# Mutations in an antibody Fv modelled against a Vibrio alpha/beta hydrolase

The target is an alpha/beta hydrolase family protein from Vibrio, or possibly one domain of it. The binding site combines helices, strands and connecting loops.

Target sequence: MHGINATALDFASLIEKVDQSKYQIWVFNYPSGLSLSLNSKGLNNLLHTVVTEYKVQQLHVVAHSMGGLIVTNSIRQCQIGQLCNFVSSITTISSPFGGVASAKQGVEYSPIVMPAWVDLNPDGKFIAELFGSKTKNHTPHFLAFGYNSGELFNTNSNDGVIDLSSQLSRPAQLNADQILGYDENHLSILDNDDLFEDLSEFWLRSEQE

Starting Fv: VH: QVQLVQSGAEVKKPGESVKVSCKASGYPFIGYAMHWVRQAPGQGLEWMGWILPGTGITQYNEKFKGRVTITADKSTSTAYMELSSLRSEDTAVYYCARLLYYDDYWGQGTTVTVSS VL: DIQMTQSPSSLSASVGDRVTITCKASQNIYSYLAWYQQKPGKAPKLLISSASSLMSGVPSRFSGSGSGTDFTLTISSLQPEDFATYFCQQDLVWPLTFGQGTKVEIK

Folding the sequences together gives this model.
């Protein structure tokens, strides 16, 4: 029995499609205003507790948007100590691995700065070090990204859509074992049937290793 | 096992175009970026761009902007790089490559010679 | 674009020597640096990623160190098969950029 972790409440469609005779589903909710590093530590502590108390042998993690950064950093941290060998795969969906440009402007010009805005800065330390300090222990990573080939948005594309340059940053592409794109917006990608089929295949492949 | 097999050497005149192929086998072709890198004689390596074959999405080095086109044919697991308006300084060995943090695979290289 | 500068451009050494090659980035690239080996007439081959992570099948006499802007490749005891050209490459941003190379020759 394998655990599935979701970091966003928009996973209802994916949850409905999962074969729950084979997988148990776990949902992780986090305070979105806190620093991504603090949320990553919280995730590691929770995963350690859950795995040791429920004796989970294999875990697949699925994360959307900012959740993908939290999971990526969490796994990076625990791999240093070899504390997440039970994590069989990570899938990140439409995650801003290159940061979010508006977060940089928020930090520079806002009188009140949320800790998450500092971490989302494209030029900041969190984004820059997200895939750093590699070890020989690699967790299989499916990078799923959204694009819109059929519509012409204005050039600032700032209405909640994450730029391809952020989703497909150089370090993210180097880390990923599978990179697949879907003609979907930031939210509709979670409802895509092909994404679920690709995800299911990736899980089976990652379990056999 | 992963193999990247490129098309043969080409001799071209200035102003012509060249299209180099790279046939991949031994891995899921559509799930990885294919990079193109060139090396002029006695010189270092120069990244030209990449393609994600599943979507056709590309990114190019701006040095080659307007002259390079990278494409892929999913049905044959083959990537292509076309360089137009050739100049003598485009004489180089052209490589396709799959580049990851933990492993790299390179084609054997394709020599393109541009001379009058 | 991030400029990558290697030093020296060439060196002569004997089997058994310790060889050190340096690479400097024009801006902070953290640990996002790769080292490649290239033998004449062959494609490059990845030796080290993330500044210090040795690839599978690469002999332990190869090591990498550094972070920020200054990086070093070291061959602790040079072997006959190590005579080649070595390149550094930054992995942080597009476009990928390489150092000019360091040719290691037999003395």
């Amino acid at each position: 029995m394998h655990g599935i972790n979701a970091t966003a409440l928009d996973f209802a469609s994916l949850i409905e499609k999962v074969d729950q005779s084979k997988y148990q589903i776990w949902v992780f909710n986090y305070p979105s205003g806190l620093s991504l590093s603090l949320n990553s530590k919280g995730l590691n502590n929770l995963l350690h507790t859950v795995v040791t108390e429920y004796k989970v042998q294999q875990l697949h993690v699925v994360a959307h948007s900012m959740g993908g950064l939290i999971v990526t950093n969490s796994i990076r941290q625990c791999q240093i100590g070899q504390l997440c060998n039970f994590v069989s795969s990570i899938t990140t969906i439409s995650s801003p691995f290159g940061g979010v440009a508006s977060a940089k402007q928020g930090v520079e010009y806002s009188p009140i700065v949320m800790p998450a805005w500092v971490d989302l800065n494209p030029d900041g330390k969190f984004i820059a070090e997200l895939f750093g300090s590699k070890t020989k222990n690699h967790t299989p990573h499916f990078l799923a990204f959204g694009y819109n080939s059929g519509e012409l948005f204005n050039t600032n594309s700032n209405d909640g859509v994450i730029d391809l340059s952020s989703q497909l940053s150089r370090p993210a592409q180097l880390n990923a074992d599978q990179i697949l794109g879907y003609d979907e917006n930031h939210l509709s990608i979670l409802d895509n049937d092909d994404l679920f089929e690709d995800l299911s295949e990736f899980w089976l492949r990652s379990e056999q290793e | 096992q992963v193999q990247l097999v490129q098309s043969g050497a080409e001799v071209k005149k200035p102003g012509e175009s060249v299209k180099v192929s790279c046939k991949a086998s031994g891995y899921p072709f559509i799930g990885y970026a294919m990079h193109w890198v060139r090396q002029a004689p006695g010189q270092g390596l120069e990244w030209m761009g990449w393609i994600l074959p599943g979507t056709g999405i590309t990114q190019y080095n701006e040095k080659f902007k307007g002259r390079v086109t990278i494409t892929a044919d999913k049905s044959t697991s083959t990537a292509y790089m076309e360089l137009s308006s050739l100049r003598s300084e485009d004489t180089a060995v052209y490589y396709c490559a799959r580049l990851l943090y933990y492993d790299d695979y390179w084609g054997q290289g394709t020599t393109v010679t541009v001379s009058s | 674009d991030i400029q990558m500068t290697q030093s020296p451009s060439s060196l002569s050494a004997s089997v058994g020597d310790r060889v050190t090659i340096t690479c400097k980035a024009s801006q902070n690239i953290y640990s996002y640096l790769a080292w490649y080996q290239q033998k004449p007439g062959k494609a490059p081959k990845l030796l080290i990623s993330s500044a210090s992570s040795l690839m599978s099948g690469v002999p332990s006499r190869f090591s990498g160190s550094g972070s920020g802007t200054d990086f070093t490749l070291t061959i602790s005891s040079l072997q006959p098969e190590d005579f080649a050209t070595y390149f550094c490459q930054q992995d942080l941003v597009w476009p990928l950029t390489f150092g000019q190379g360091t040719k290691v020759e037999i003395k």

Numbering is sequential along each chain. The starting heavy chain lies mainly against target F145, Y147 and Q173–G181, and the light chain against target A128–K134 and R170–L174. All structures and changes in binding described here are predictions, not measurements. Each trial mutates the parent, meaning the best design so far.

## Trial 1: heavy-chain Y32L and I57D

Heavy-chain Y32, in CDR-H1, packs against target D177 and hydrogen-bonds to its backbone; I57, in CDR-H2, rests on target F145 and Y147. The Y32L/I57D variant is predicted to be severely detrimental to binding, and no reliable complex emerges. Leucine lacks the hydroxyl, and aspartate brings charge to an aromatic patch; either could be responsible.

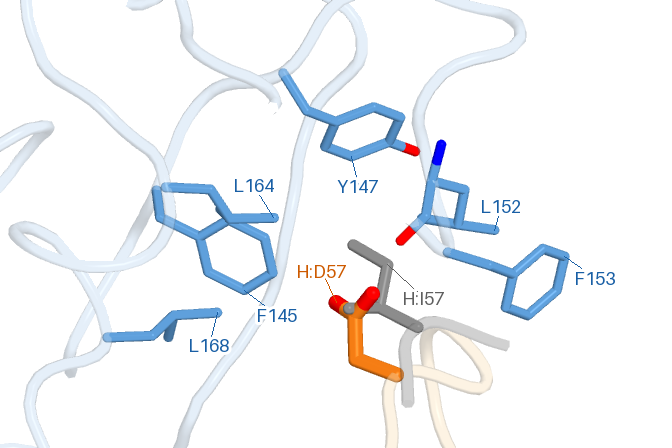
Heavy-chain I57D near target F145 and Y147, with the old side chain gray, the new one orange and target residues blue. In every panel, a dashed line is a polar contact in that particular model; the text counts only contacts that most of the models share.

## Trial 2: heavy-chain L52F

Heavy-chain L52, in CDR-H2, sits against target F145, L168 and I179. Compared with the parent, L52F has weaker predicted binding. Phenylalanine keeps L168 and I179 but trades F145 for Q173, which heavy-chain W50 no longer touches. Despite a new hydrogen bond between heavy-chain L99 and target R170, the ring probably fits this hydrophobic patch less well than leucine.

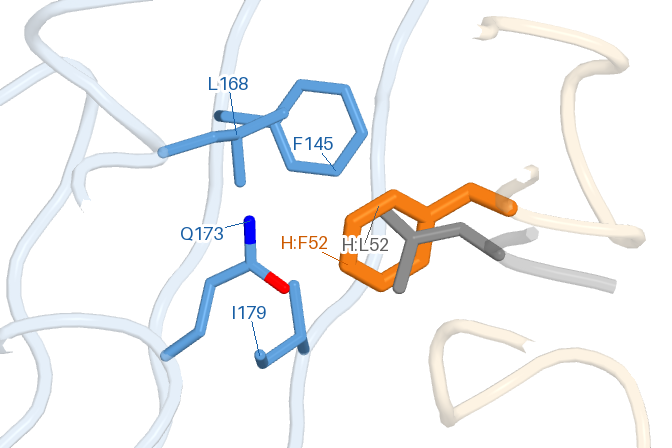
Heavy-chain L52F among target F145, L168, Q173 and I179.

## Trial 3: light-chain D91E

Light-chain D91, in CDR-L3, forms a salt bridge with target R170 and contacts target L174. D91E weakens modelled binding. Glutamate still touches L174, but the salt bridge disappears, as do the contacts of heavy-chain I57 with target Y147 and light-chain W94 with target Q173. The charge is unchanged, so the extra methylene probably misplaces the carboxylate.

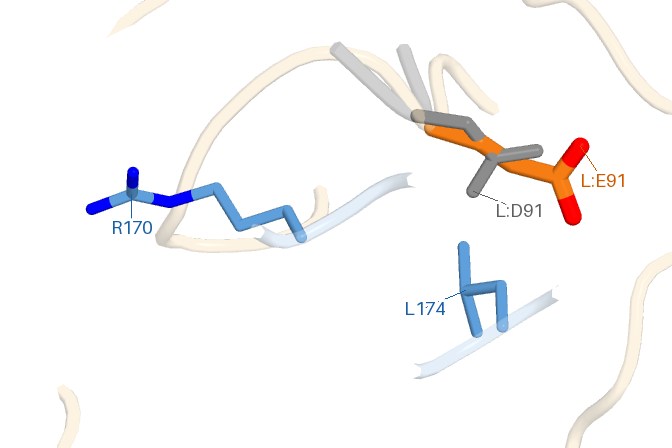
Light-chain D91E beside target R170 and L174.

## Trial 4: light-chain D91P

Proline now replaces the same aspartate, the partner of target R170. D91P is classed as strongly affinity-reducing in the prediction, and the Fv cannot be placed with confidence. Proline offers no charge and may also distort the loop. Both substitutions suggest that this position needs a precisely placed carboxylate.

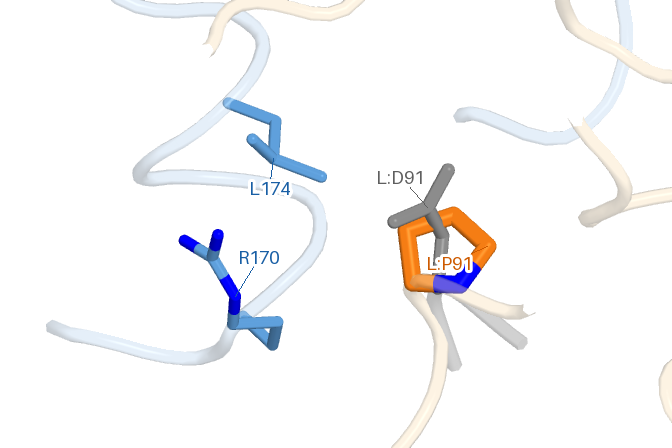
Light-chain D91P with target R170 and L174.

## Trial 5: heavy-chain L99E and Y102M

In CDR-H3, heavy-chain L99 only grazes target R170 and L174, while Y102 packs against target K134 and H138 and hydrogen-bonds to K134 and the T135 backbone. Together, L99E and Y102M greatly reduce predicted binding, leaving no dependable binding mode. Losing tyrosine's ring and hydroxyl, or placing a charge near L174, could explain this, but the two effects cannot be separated.

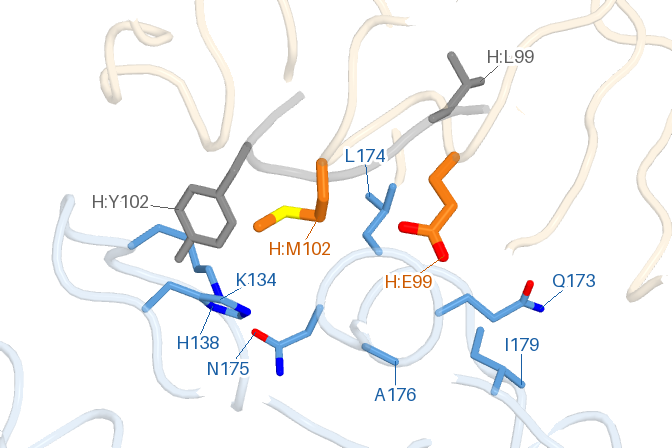
Heavy-chain L99E and Y102M, laid onto the parent's pose, near target K134, H138 and L174.

## Trial 6: heavy-chain G54Q and light-chain L92Y

Heavy-chain G54, in CDR-H2, makes no consistent target contact, and light-chain L92, in CDR-L3, merely brushes target A128, R170 and P171. The G54Q/L92Y variant is predicted to be beneficial and becomes the parent.

Q54 packs against target L180 and hydrogen-bonds to the G181 backbone, while Y92 settles on target A128. Heavy-chain Q59 and light-chain S53 gain packing against target T155 and K134, respectively, although light-chain W94 loses target Q173. Both new side chains plausibly fill underused space, but their individual shares are unknown.

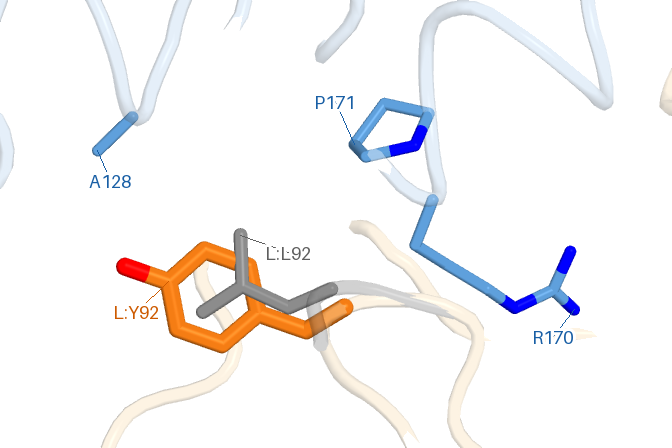
Light-chain L92Y near target A128, R170 and P171.

## Trial 7: light-chain Y30K and L96W

Light-chain Y30, in CDR-L1, covers target A128 and E129; L96, in CDR-L3, touches target R170. Against the parent, Y30K with L96W gives far weaker predicted binding, with no trustworthy placement on the target. Lysine removes a flat packing surface, and tryptophan may crowd R170. Neither explanation is tested alone.

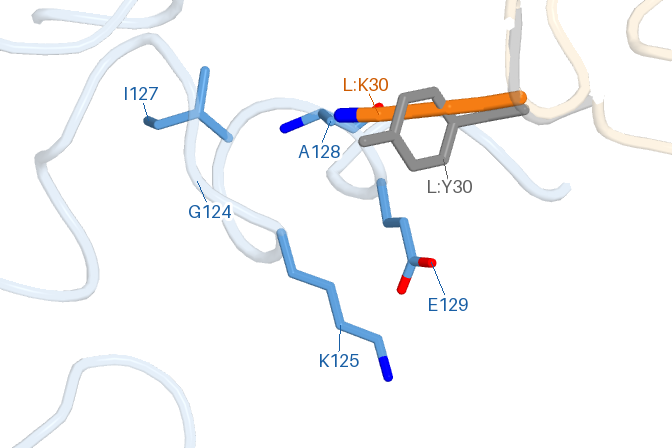
Light-chain Y30K, laid onto the parent's pose, near target A128 and E129.

## Trial 8: light-chain W94Y

Light-chain W94, in CDR-L3, packs against target R170. W94Y strengthens modelled binding and is carried forward. Tyrosine packs against and hydrogen-bonds to both R170 and Q173 of the target, and heavy-chain Y101 gains a hydrogen bond to the target F131 backbone. A slimmer ring tipped with a hydroxyl appears well suited to these two polar side chains.

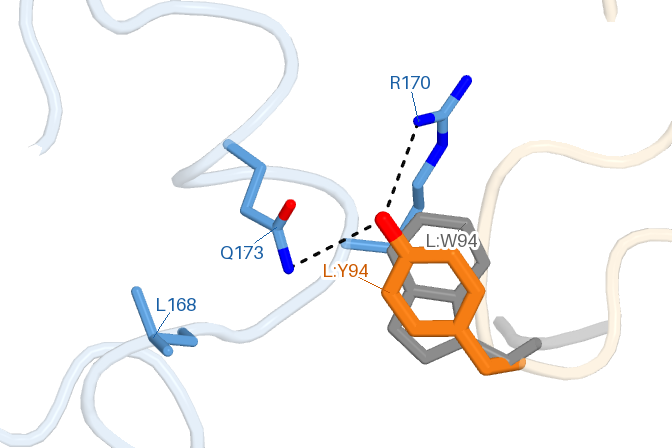
Light-chain W94Y beside target L168, R170 and Q173.

## Trial 9: heavy-chain Y101H and light-chain Y32F

Heavy-chain Y101, in CDR-H3, packs against target F131, L174 and N175, with hydrogen bonds to the F131 and L174 backbones. Light-chain Y32, in CDR-L1, hydrogen-bonds to the backbones of target A128, F131 and G132, and packs against these and P171. Y101H with Y32F is classed as affinity-neutral in the prediction, and the parent is retained.

H101 keeps only its L174 packing and backbone bond, and F32 only its F131 and P171 packing. Light-chain S31 loses a bond to target G132, while heavy-chain L99 gains one to target R170. The lost hydrogen bonds may add little net benefit, since polar groups must shed water to form them.

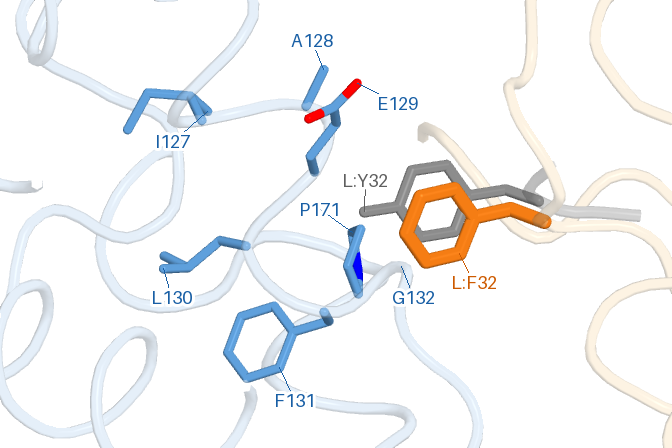
Light-chain Y32F near target A128, F131, G132 and P171.

## Trial 10: heavy-chain Y101L

Heavy-chain Y101, with its contacts to target F131, L174 and N175, is now replaced alone. Y101L does essentially nothing to predicted binding and is not kept. Leucine retains only the L174 packing, and light-chain S31 again loses its bond to target G132. Tyrosine, histidine and leucine all touch L174, which may be this position's main role.

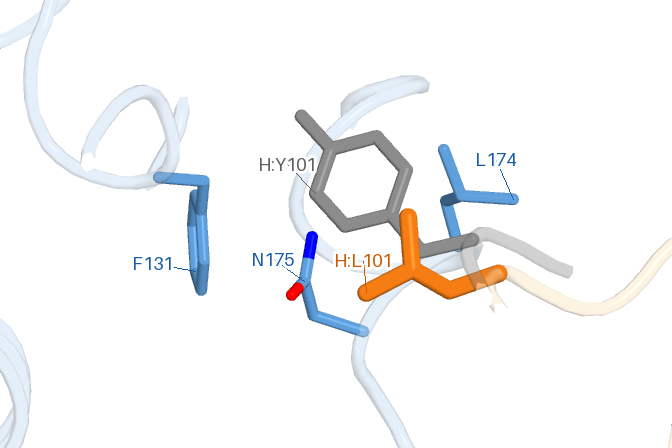
Heavy-chain Y101L beside target F131, L174 and N175.

## Trial 11: light-chain Y92G

Light-chain Y92, introduced in trial 6, rests on target A128. The Y92G variant is predicted to be detrimental. Glycine scarcely reaches target R170 and P171, and heavy-chain Y101 loses its bond to target F131 and its packing on N175. A side chain here probably supplies surface and steadies the loop, although this does not establish tyrosine's advantage over the original leucine.

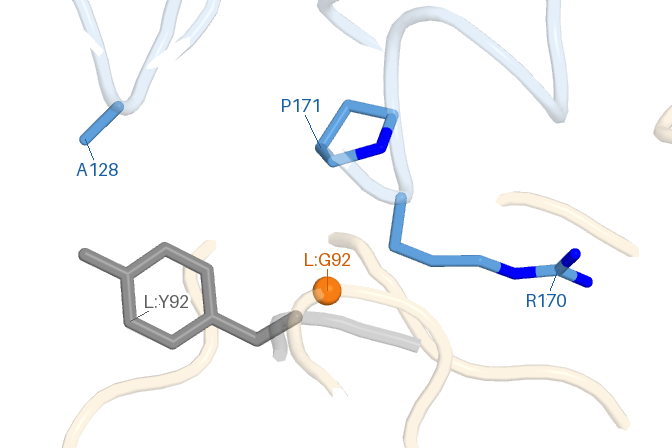
Light-chain Y92G near target A128, R170 and P171.

## Trial 12: light-chain Y30F

Light-chain Y30 lies across target A128 and E129. Y30F and the parent are about equivalent in predicted binding, so tyrosine stays. Phenylalanine preserves both contacts, although heavy-chain Y101 loses its bond to target F131. The hydroxyl at position 30 seems dispensable when the ring remains.

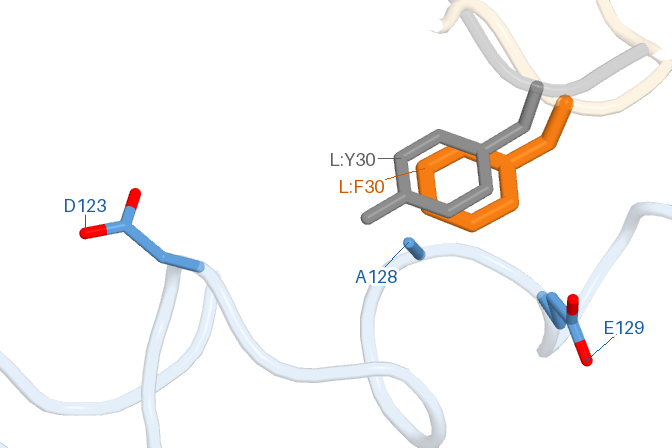
Light-chain Y30F near target D123, A128 and E129.

## Trial 13: light-chain Y94H

Light-chain Y94 packs against and hydrogen-bonds to target R170 and Q173. Y94H weakens modelled binding. Histidine keeps only the R170 packing, and the bonds from heavy-chain Y101 and light-chain S31 to the target backbone also disappear. Since both tryptophan and histidine fare worse, tyrosine's advantage probably lies in the reach and placement of its hydroxyl.

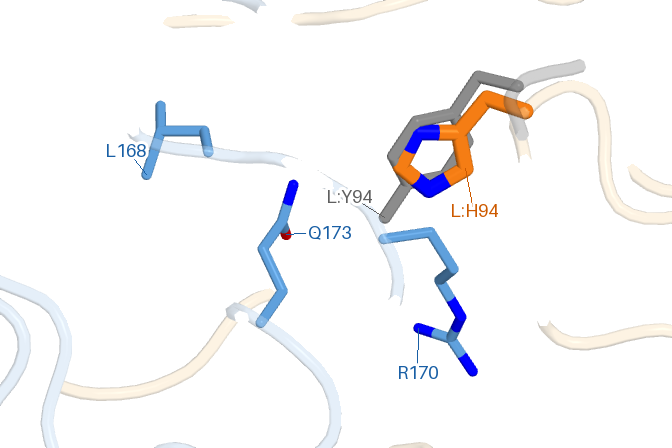
Light-chain Y94H beside target L168, R170 and Q173.

## Trial 14: light-chain S50P

Light-chain S50, in CDR-L2, hydrogen-bonds to the target G132 backbone. S50P is classed as affinity-enhancing in the prediction and joins the parent. Proline gives up that bond and packs against target S133 and K134. Heavy-chain Y102 gains packing on K134, and backbone hydrogen bonds appear from light-chain S49 to K134 and from heavy-chain L99 to target R170. The rigid ring may both fit the target loop and hold its own neighbors in position.

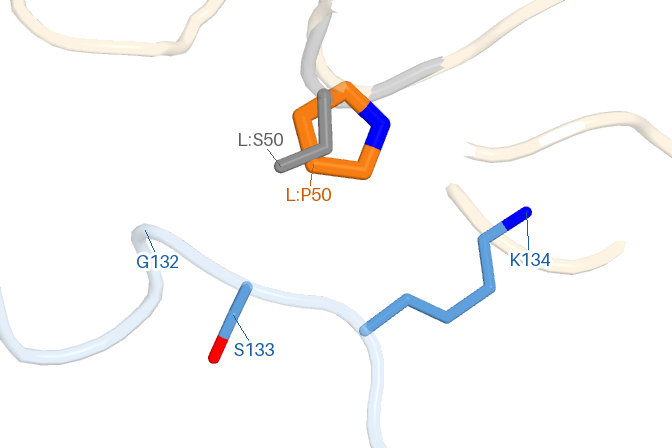
Light-chain S50P beside target G132, S133 and K134.

## Trial 15: light-chain S49P

Light-chain S49, a framework residue next to CDR-L2, makes a backbone hydrogen bond to target K134. S49P reduces predicted binding relative to the parent. Proline makes no lasting target contact. Heavy-chain L100 loses target L174 and heavy-chain Y101 loses bonds to target F131 and K134, although light-chain Y94 regains a bond to target R170. A second consecutive proline may strain the backbone and shift nearby CDR-H3.

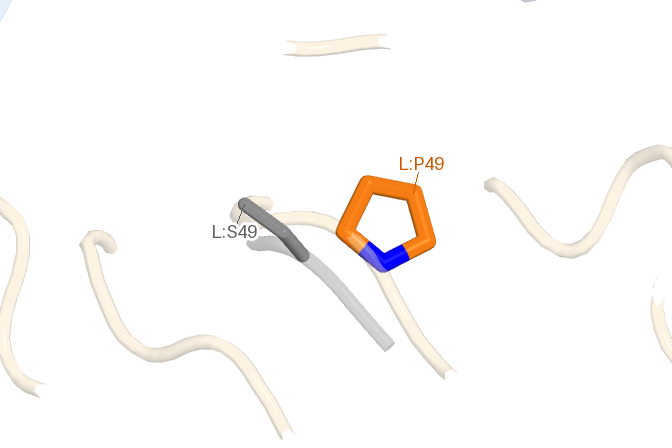
Close-up of light-chain S49P, with no target residue near enough to be drawn.

## Final design

The best design comes from trial 14 and carries heavy-chain G54Q with light-chain S50P, L92Y and W94Y. It is predicted to bind far better than the starting Fv, with a confidently modelled interface.

Final Fv: VH: QVQLVQSGAEVKKPGESVKVSCKASGYPFIGYAMHWVRQAPGQGLEWMGWILPQTGITQYNEKFKGRVTITADKSTSTAYMELSSLRSEDTAVYYCARLLYYDDYWGQGTTVTVSS VL: DIQMTQSPSSLSASVGDRVTITCKASQNIYSYLAWYQQKPGKAPKLLISPASSLMSGVPSRFSGSGSGTDFTLTISSLQPEDFATYFCQQDYVYPLTFGQGTKVEIK

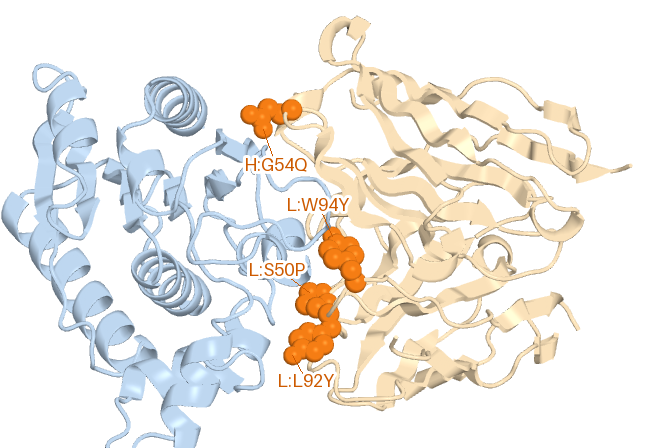
The final complex, with the target pale blue, the binder pale orange and side chains that differ from the start as orange spheres.

## What the target wants from a binder

Around target R170 and Q173, the predictions favor a short acidic side chain at light-chain 91 and tyrosine at light-chain 94. Along target A128–K134, they favor an aromatic ring at light-chain 30, a substantial side chain at light-chain 92 and proline at light-chain 50.

On the patch formed by target F145, Y147, L168 and I179, they favor leucine over phenylalanine at heavy-chain 52. Heavy-chain I57 packs alongside, and Q54, tested only in a pair, extends the interface to target L180 and G181. Heavy-chain 101 is tolerant, with each residue tried still touching target L174.

The substitutions to avoid are glutamate or proline at light-chain 91, glycine at light-chain 92, histidine at light-chain 94 and proline at light-chain 49. Heavy-chain Y32L/I57D, heavy-chain L99E/Y102M and light-chain Y30K/L96W are strongly disfavored as pairs; each introduces a charge and removes a contacting tyrosine, but the individual cause is unresolved. Overall, the predictions favor close packing and well-placed polar groups over added bulk or charge alone.